# A minibinder against the putative L-lactate dehydrogenase operon regulatory protein

The binder covers a mostly helical surface of its target, the putative L-lactate dehydrogenase operon regulatory protein. Leucines, valines and an isoleucine make much of this surface hydrophobic, and charged and polar side chains lie alongside them.

Target sequence: MSAVDKAFHGLRHMIATGRLGAGERIPPEADLCEELGVSRGSLREAVRMLAALGVIEPRHGSGTYVSPLRPEDLIGSLSLTLQLLPLPGLLEVYEIRRVLEAHVAAKAAARATPGTLATLFSLIEAMEATEDPTEASELDHRFHAEIAAAGGNPTLASLLAVFRARSRKYQVFTLPEGPELRRRSDADHRVLATAIADRDPGAAAGAAEAHVAQTERWLRALMPPVEEDPLTDDAEAHGKDGTA

Starting binder, 63 residues: MTDAERVIEALLKILNRSGKAGSIEAFRIVKAILRVLDPELTPEETVIAADRHVEEFMERARQ

Modelled complex:
Amino acid sequence: MSAVDKAFHGLRHMIATGRLGAGERIPPEADLCEELGVSRGSLREAVRMLAALGVIEPRHGSGTYVSPLRPEDLIGSLSLTLQLLPLPGLLEVYEIRRVLEAHVAAKAAARATPGTLATLFSLIEAMEATEDPTEASELDHRFHAEIAAAGGNPTLASLLAVFRARSRKYQVFTLPEGPELRRRSDADHRVLATAIADRDPGAAAGAAEAHVAQTERWLRALMPPVEEDPLTDDAEAHGKDGTA
Amino acid sequence: MTDAERVIEALLKILNRSGKAGSIEAFRIVKAILRVLDPELTPEETVIAADRHVEEFMERARQ
């Protein structure tokens, strides 16, 4: 590990642990060099690197400060980063979704209220009834968002909403295979919602994982073109990513 | 490979496509995932583990 790497990771660790809080002035250069065991040159380079990443903010004549980052800023920034993700990157999103959707489904089985259960089955009925693939996709998003919300971790629910929003740009339901894929997806939704209603966390997790994995297999096999309006994506990123 | 390790690796690959795998945002998301998928870690252990995951990923990505 180079002296610059040592300084970079050491200073980032102090910030990450809260020893240096958001908006707080970092210690004098001499003190940091002594604590981190590095030269001033190495520390200055590490400070420059952290400033370029937006972690700290040099203020002329006033010192260097830890950037003020809020939890809601985290999710919005991630949404912007994912906005142009190509299909190979989207398949990596499905790996994340498979694990996390299974987790929230298990939690929902333990935690869902009767009202939540009624909403889940109402959404399933609506998905089965609609002939519009775009409406079916919107109802699917709401169905999974409701399960994630019932899991009781708002940060996790927001993260999943961001991943699902990007996934919706690669719709398989509008392809020639779409009607058959929708029928299989509707059956999966019933298995999942039934497991949640039965208060069976293991069955709920398994059903959620299998459902997401099936969608990933369809994407790999069918390789749908992206469905987006380049001008609309910027506006949608600001407006729609907050609906989870 | 654990579920947490698989999720963290996939997330960091995504963020690396835009040069953000070493960012404070990446660290915070990895920490949040560890709290969910590895809840036996103390808060302090979670921070150390999150920092280690990001560091090890960035080391491999430089190859």

The binder has three helices. Helix 1 lies along target E92, I96 and V99, helix 2 crosses target L69, L74 and L78, and helix 3 meets the stretch from target H9 to T17. All structures and binding outcomes here come from computation, not from laboratory measurement. Each mutant is made from the running best and compared with it.

## Helix 1 and the start of helix 2

Predicted affinity for the double mutant I14M and R17N goes down. In the starting design, binder I14 rests against target L85, E92 and V93, and binder R17 forms a salt bridge with target E92. Methionine replaces a branched side chain with a flexible one, and asparagine removes the positive charge. Either could matter, but the mutant has no reliably modelled pose and the swaps cannot be judged separately.

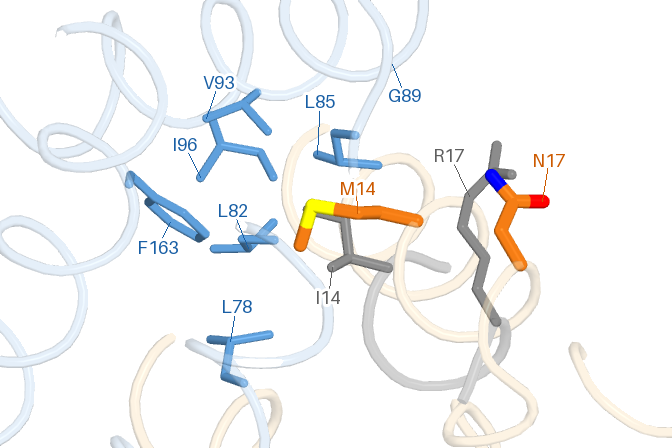
I14M and R17N near target L85, G89, V93 and I96, with old side chains in gray, new ones in orange and target residues in blue. In every panel, a dashed line is a polar contact in that particular model; the text goes by what most predictions agree on, which may be fewer bonds.

In a word, the prediction for I24E is better. Binder isoleucine 24 lies against target V55 and L69, whereas glutamate forms a salt bridge with target R12, which probably explains the gain. Other contacts appear too: binder L11 meets target L78, binder E25 hydrogen-bonds to target S77, and binder K31 to the backbone of target A16. This mutant becomes the running best.

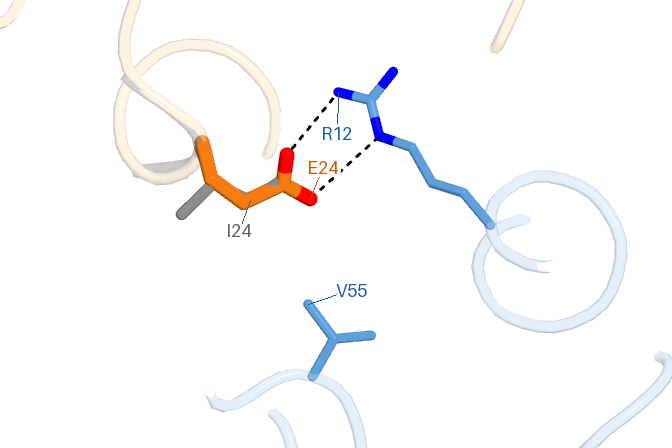
I24E with target R12 and V55, the old binder laid onto the new pose.

Following R6H and R17V, the target is expected to be bound far less well than by the running best. Beforehand, binder R6 only grazes target E95 and V99, and binder R17 now just brushes target L85, P86, P88 and G89. Such light contacts do not explain so large a drop, and the mutant cannot be placed with confidence.

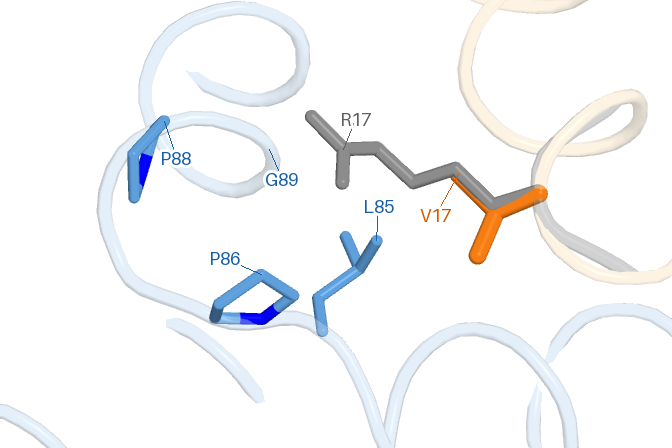
R17V with target L85, P86, P88 and G89, the mutant laid onto the earlier design's pose.

## Around target R12 and A16

Under V47S, the modelled affinity of the binder moves downward. Binder V47 sits against target A16, and the serine mutant yields no dependable pose. Trading a small nonpolar contact for a hydroxyl that is costly to take out of water may be unfavorable, at least in this background.

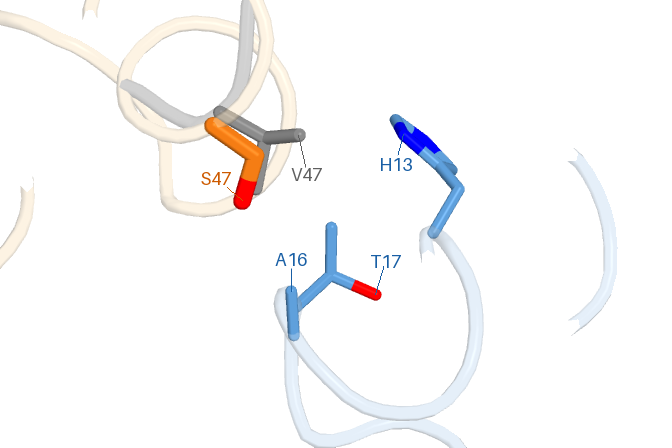
V47S with target H13, A16 and T17, the mutant laid onto the earlier design's pose.

Predicted affinity for the F27Q mutant falls. The ring of binder F27 lies against target R12 and A16, while glutamine keeps only R12, through a hydrogen bond. Binder R17 regains its salt bridge to target E92, but binder I14 loses target L82 and binder P43 loses target T17. A broad ring seems to be worth more here than an added polar bond.

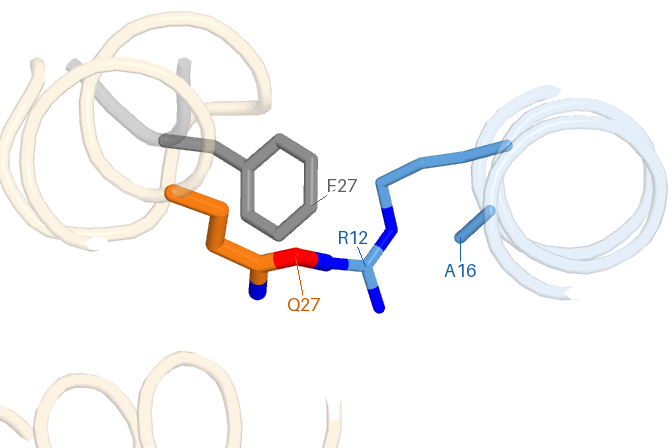
F27Q beside target R12 and A16.

Summed up in a word, the computed result for D51W is worse. Binder D51 forms a salt bridge with target R12, whereas tryptophan spreads across target R12, M49 and L53. Binder E24 also loses its bridge to that arginine, and binder F27 and K31 both let go of target A16. The added hydrophobic surface apparently does not repay the disruption of its neighbors.

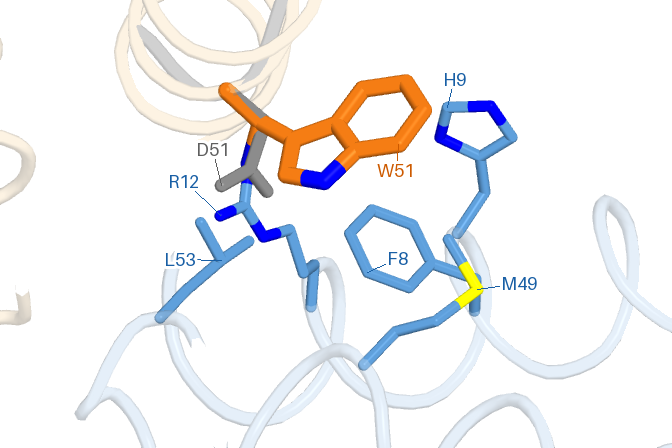
D51W with target R12, M49 and L53, the old binder laid onto the new pose.

After D51Q, the target is predicted to be held less tightly than by the running best. Glutamine gives up the salt bridge to target R12 and finds no stable contact in its place. Since a modest polar residue and a bulky aromatic one both fall short, the negative charge is probably what counts at binder position 51.

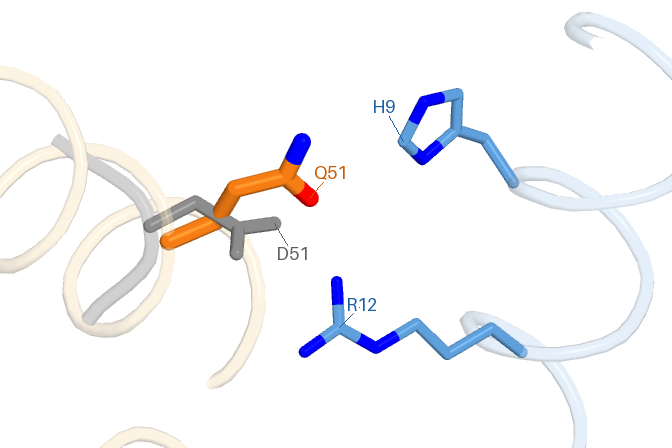
D51Q beside target H9 and R12.

## The hydrophobic surface from target L82 to L100

With L37Y, the binder's computed affinity moves sharply downward. Binder L37 nestles against target V99 and L100, and no trustworthy pose emerges for the mutant. Tyrosine is longer, flatter and tipped with a hydroxyl, so it may fit poorly in a space suited to leucine.

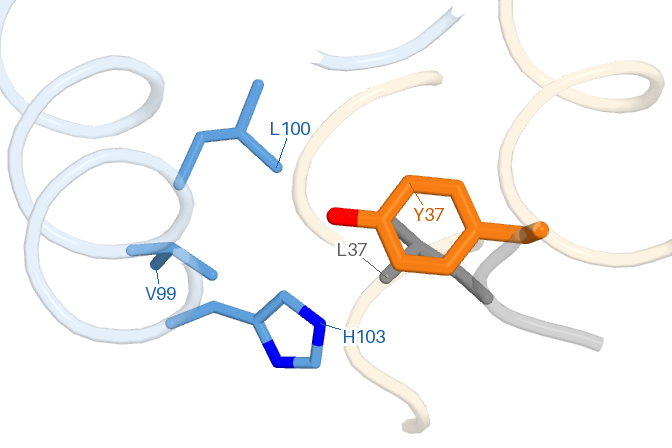
L37Y beside target V99, L100 and H103.

Predicted affinity for the I14R mutant drops steeply. In the running best, binder I14 contacts target L82, E92 and V93. Arginine could in principle pair with the glutamate, but the mutant has no credible pose to support that. The likely difficulty is placing a long, charged side chain in largely nonpolar surroundings.

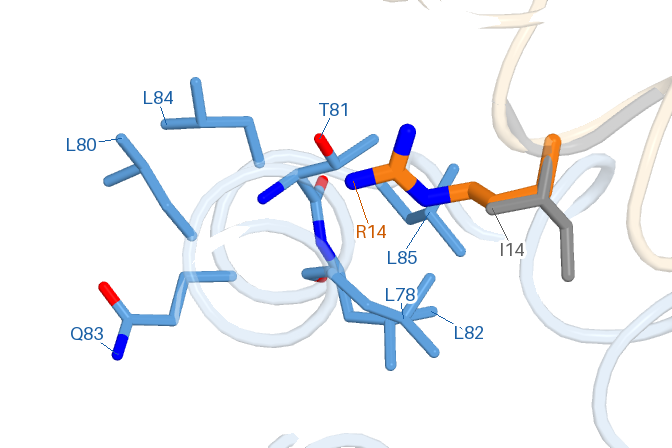
I14R with target L78, T81, L82 and L85, the mutant laid onto the earlier design's pose.

## Beside target R12 and H13

The one-word forecast for E24K is worse. Reversing the charge removes the salt bridge from binder position 24 to target R12, and lysine lies against target L53 and G54 instead. Binder F27 and K31 lose target A16, although binder R17 recovers its bridge to target E92. The result fits a preference for an acid next to the target's arginine.

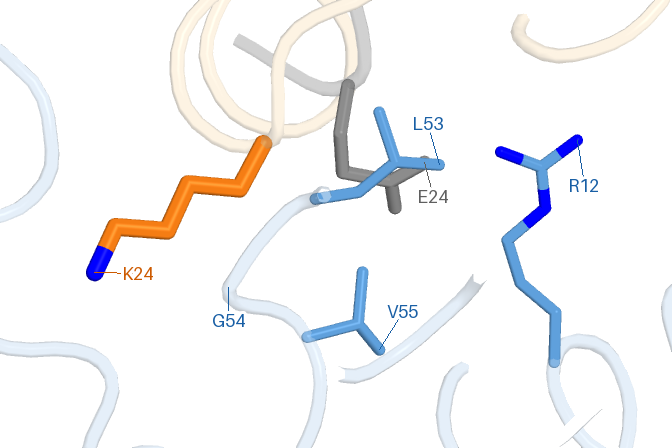
E24K among target R12, L53, G54 and V55.

Following E24D and F27Q together, binding is expected to be weaker than with the running best. Both original binder residues touch target R12, and the mutant's placement is too uncertain to show what survives. Aspartate keeps the charge with a shorter reach, but F27Q is already unfavorable alone, so the effect of E24D remains unknown.

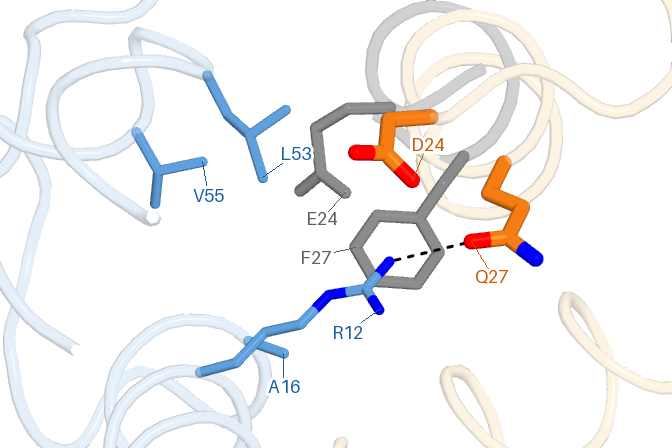
E24D and F27Q with target R12, A16, L53 and V55.

Under E44Y, modelled affinity declines. Binder E44 leans on target H13, and the tyrosine mutant settles into no reliable pose. Added bulk or lost charge could be responsible, but the contacts do not say which. The running best still carries only I24E.

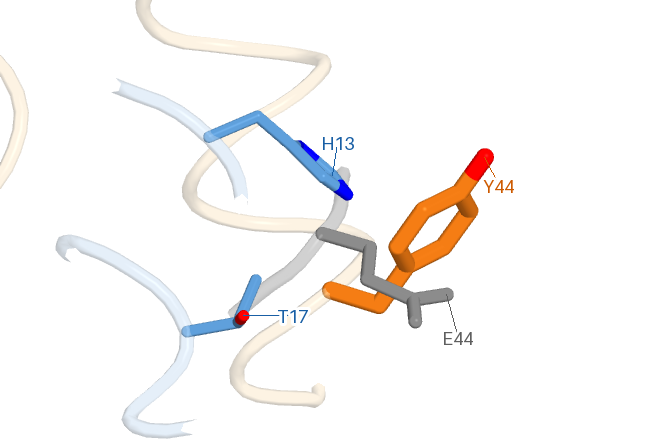
E44Y beside target H13 and T17.

## The target's P86 loop and the face of binder helix 2

Predicted affinity for the mutant combining R17Y and I29L goes up by a wide margin. Where binder R17 only skims the target, tyrosine lies against target L85, P86 and G89. Binder position 29 trades its packing with target L78 for glancing contact with target L74 and L159, and binder L11 and L15 also lose target L78.

An aromatic ring suits the surface offered by leucine, proline and glycine, so tyrosine is a plausible contributor. Neither swap is tested alone, however, and the credit belongs to the pair. Both join the running best.

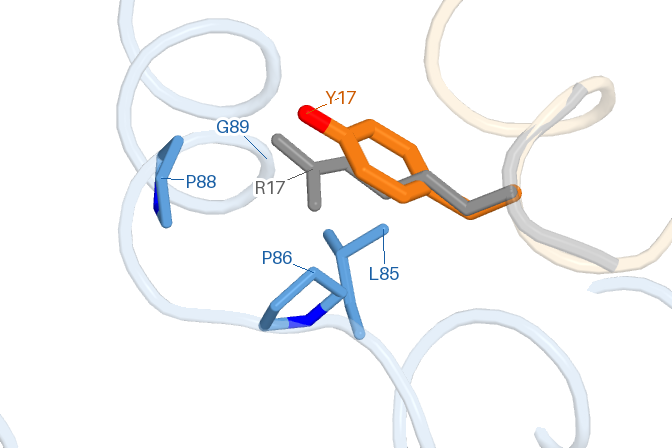
R17Y beside target L85, P86, P88 and G89.

Put in a word, V36I is predicted to be better. Binder valine 36 touches target H103, whereas isoleucine contacts target L156. Elsewhere, binder K20 gains a hydrogen bond to target T81, binder L29 settles onto target L78, and binder V47 reaches target H13. Isoleucine keeps valine's branching and adds one carbon, which may fill this hydrophobic spot more fully. The swap is carried forward.

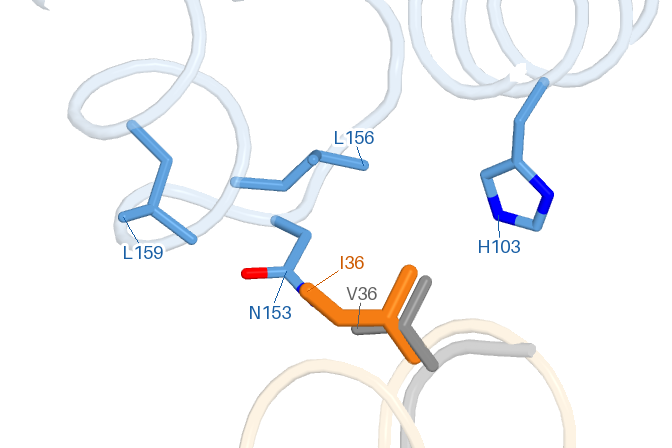
V36I among target H103, N153, L156 and L159.

## Contacts at target E92, A16 and L74

After K13R and V47S, the target is expected to be bound about as well as by the running best. Binder K13 rests on target E92, and arginine keeps that contact while adding a salt bridge. Binder V47 touches target H13, A16 and T17; serine keeps the latter two and hydrogen-bonds to the A16 backbone. Binder E55 gains a hydrogen bond to target H9, while binder E44 loses target H13.

V47S alone is unfavorable in the earlier background, so either K13R offsets its cost or the present background tolerates serine. Neither swap is kept.

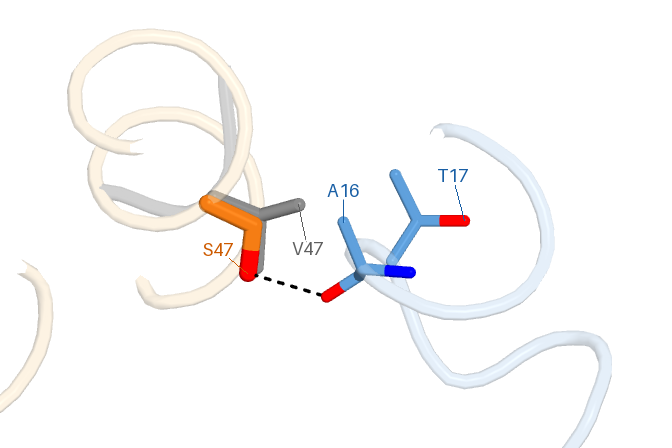
V47S with target A16 and T17, the old binder laid onto the new pose.

Under R28L, the computed affinity hardly moves. Binder R28 lies across target L69 and L74, and leucine retains only L74. Arginine probably serves here through its hydrocarbon stem rather than its charge, which would let leucine stand in for it. The running best is unchanged.

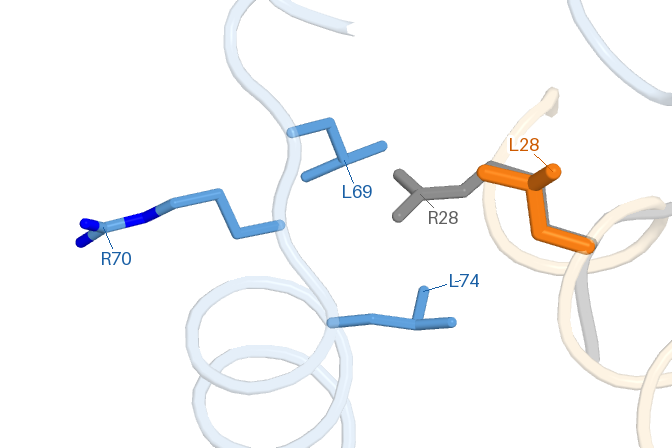
R28L beside target L69, R70 and L74.

## The whole interface

The best design overall carries R17Y, I24E, I29L and V36I. It is predicted to bind far better than the start, and its interface is modelled with confidence.

Final binder sequence: MTDAERVIEALLKILNYSGKAGSEEAFRLVKAILRILDPELTPEETVIAADRHVEEFMERARQ

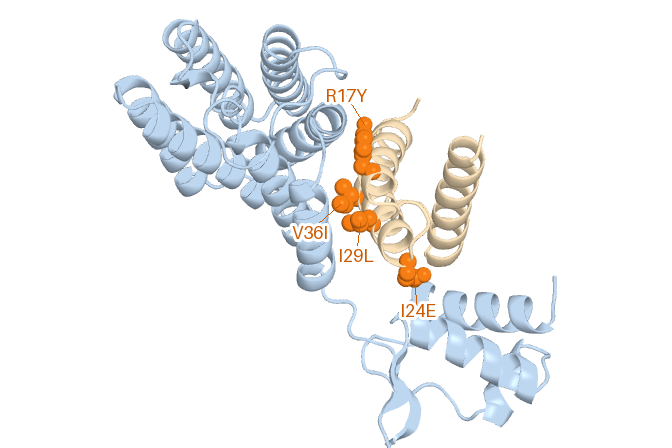
The whole final complex, with the target in pale blue, the binder in pale orange and the side chains that differ from the start as orange spheres.

Around target R12, the predictions favor acids supported by packing: glutamate at binder position 24, aspartate at 51, and phenylalanine at 27 against target R12 and A16. Nearby, they support keeping binder E44 and V47, although serine at 47 is tolerated alongside K13R in the final background.

Across the hydrophobic surface, they favor branched aliphatic side chains, with isoleucine at binder positions 14 and 36 and leucine at 37. They also favor tyrosine at binder position 17, against the target's P86 loop, in combination with leucine at 29. Binder position 28 accepts either arginine or leucine.

The predictions argue against a positive charge at binder position 24, a neutral residue at 51 and glutamine at 27. Among single swaps, they argue most strongly against arginine at 14 and tyrosine at 37, where compact nonpolar side chains appear to suit this target best.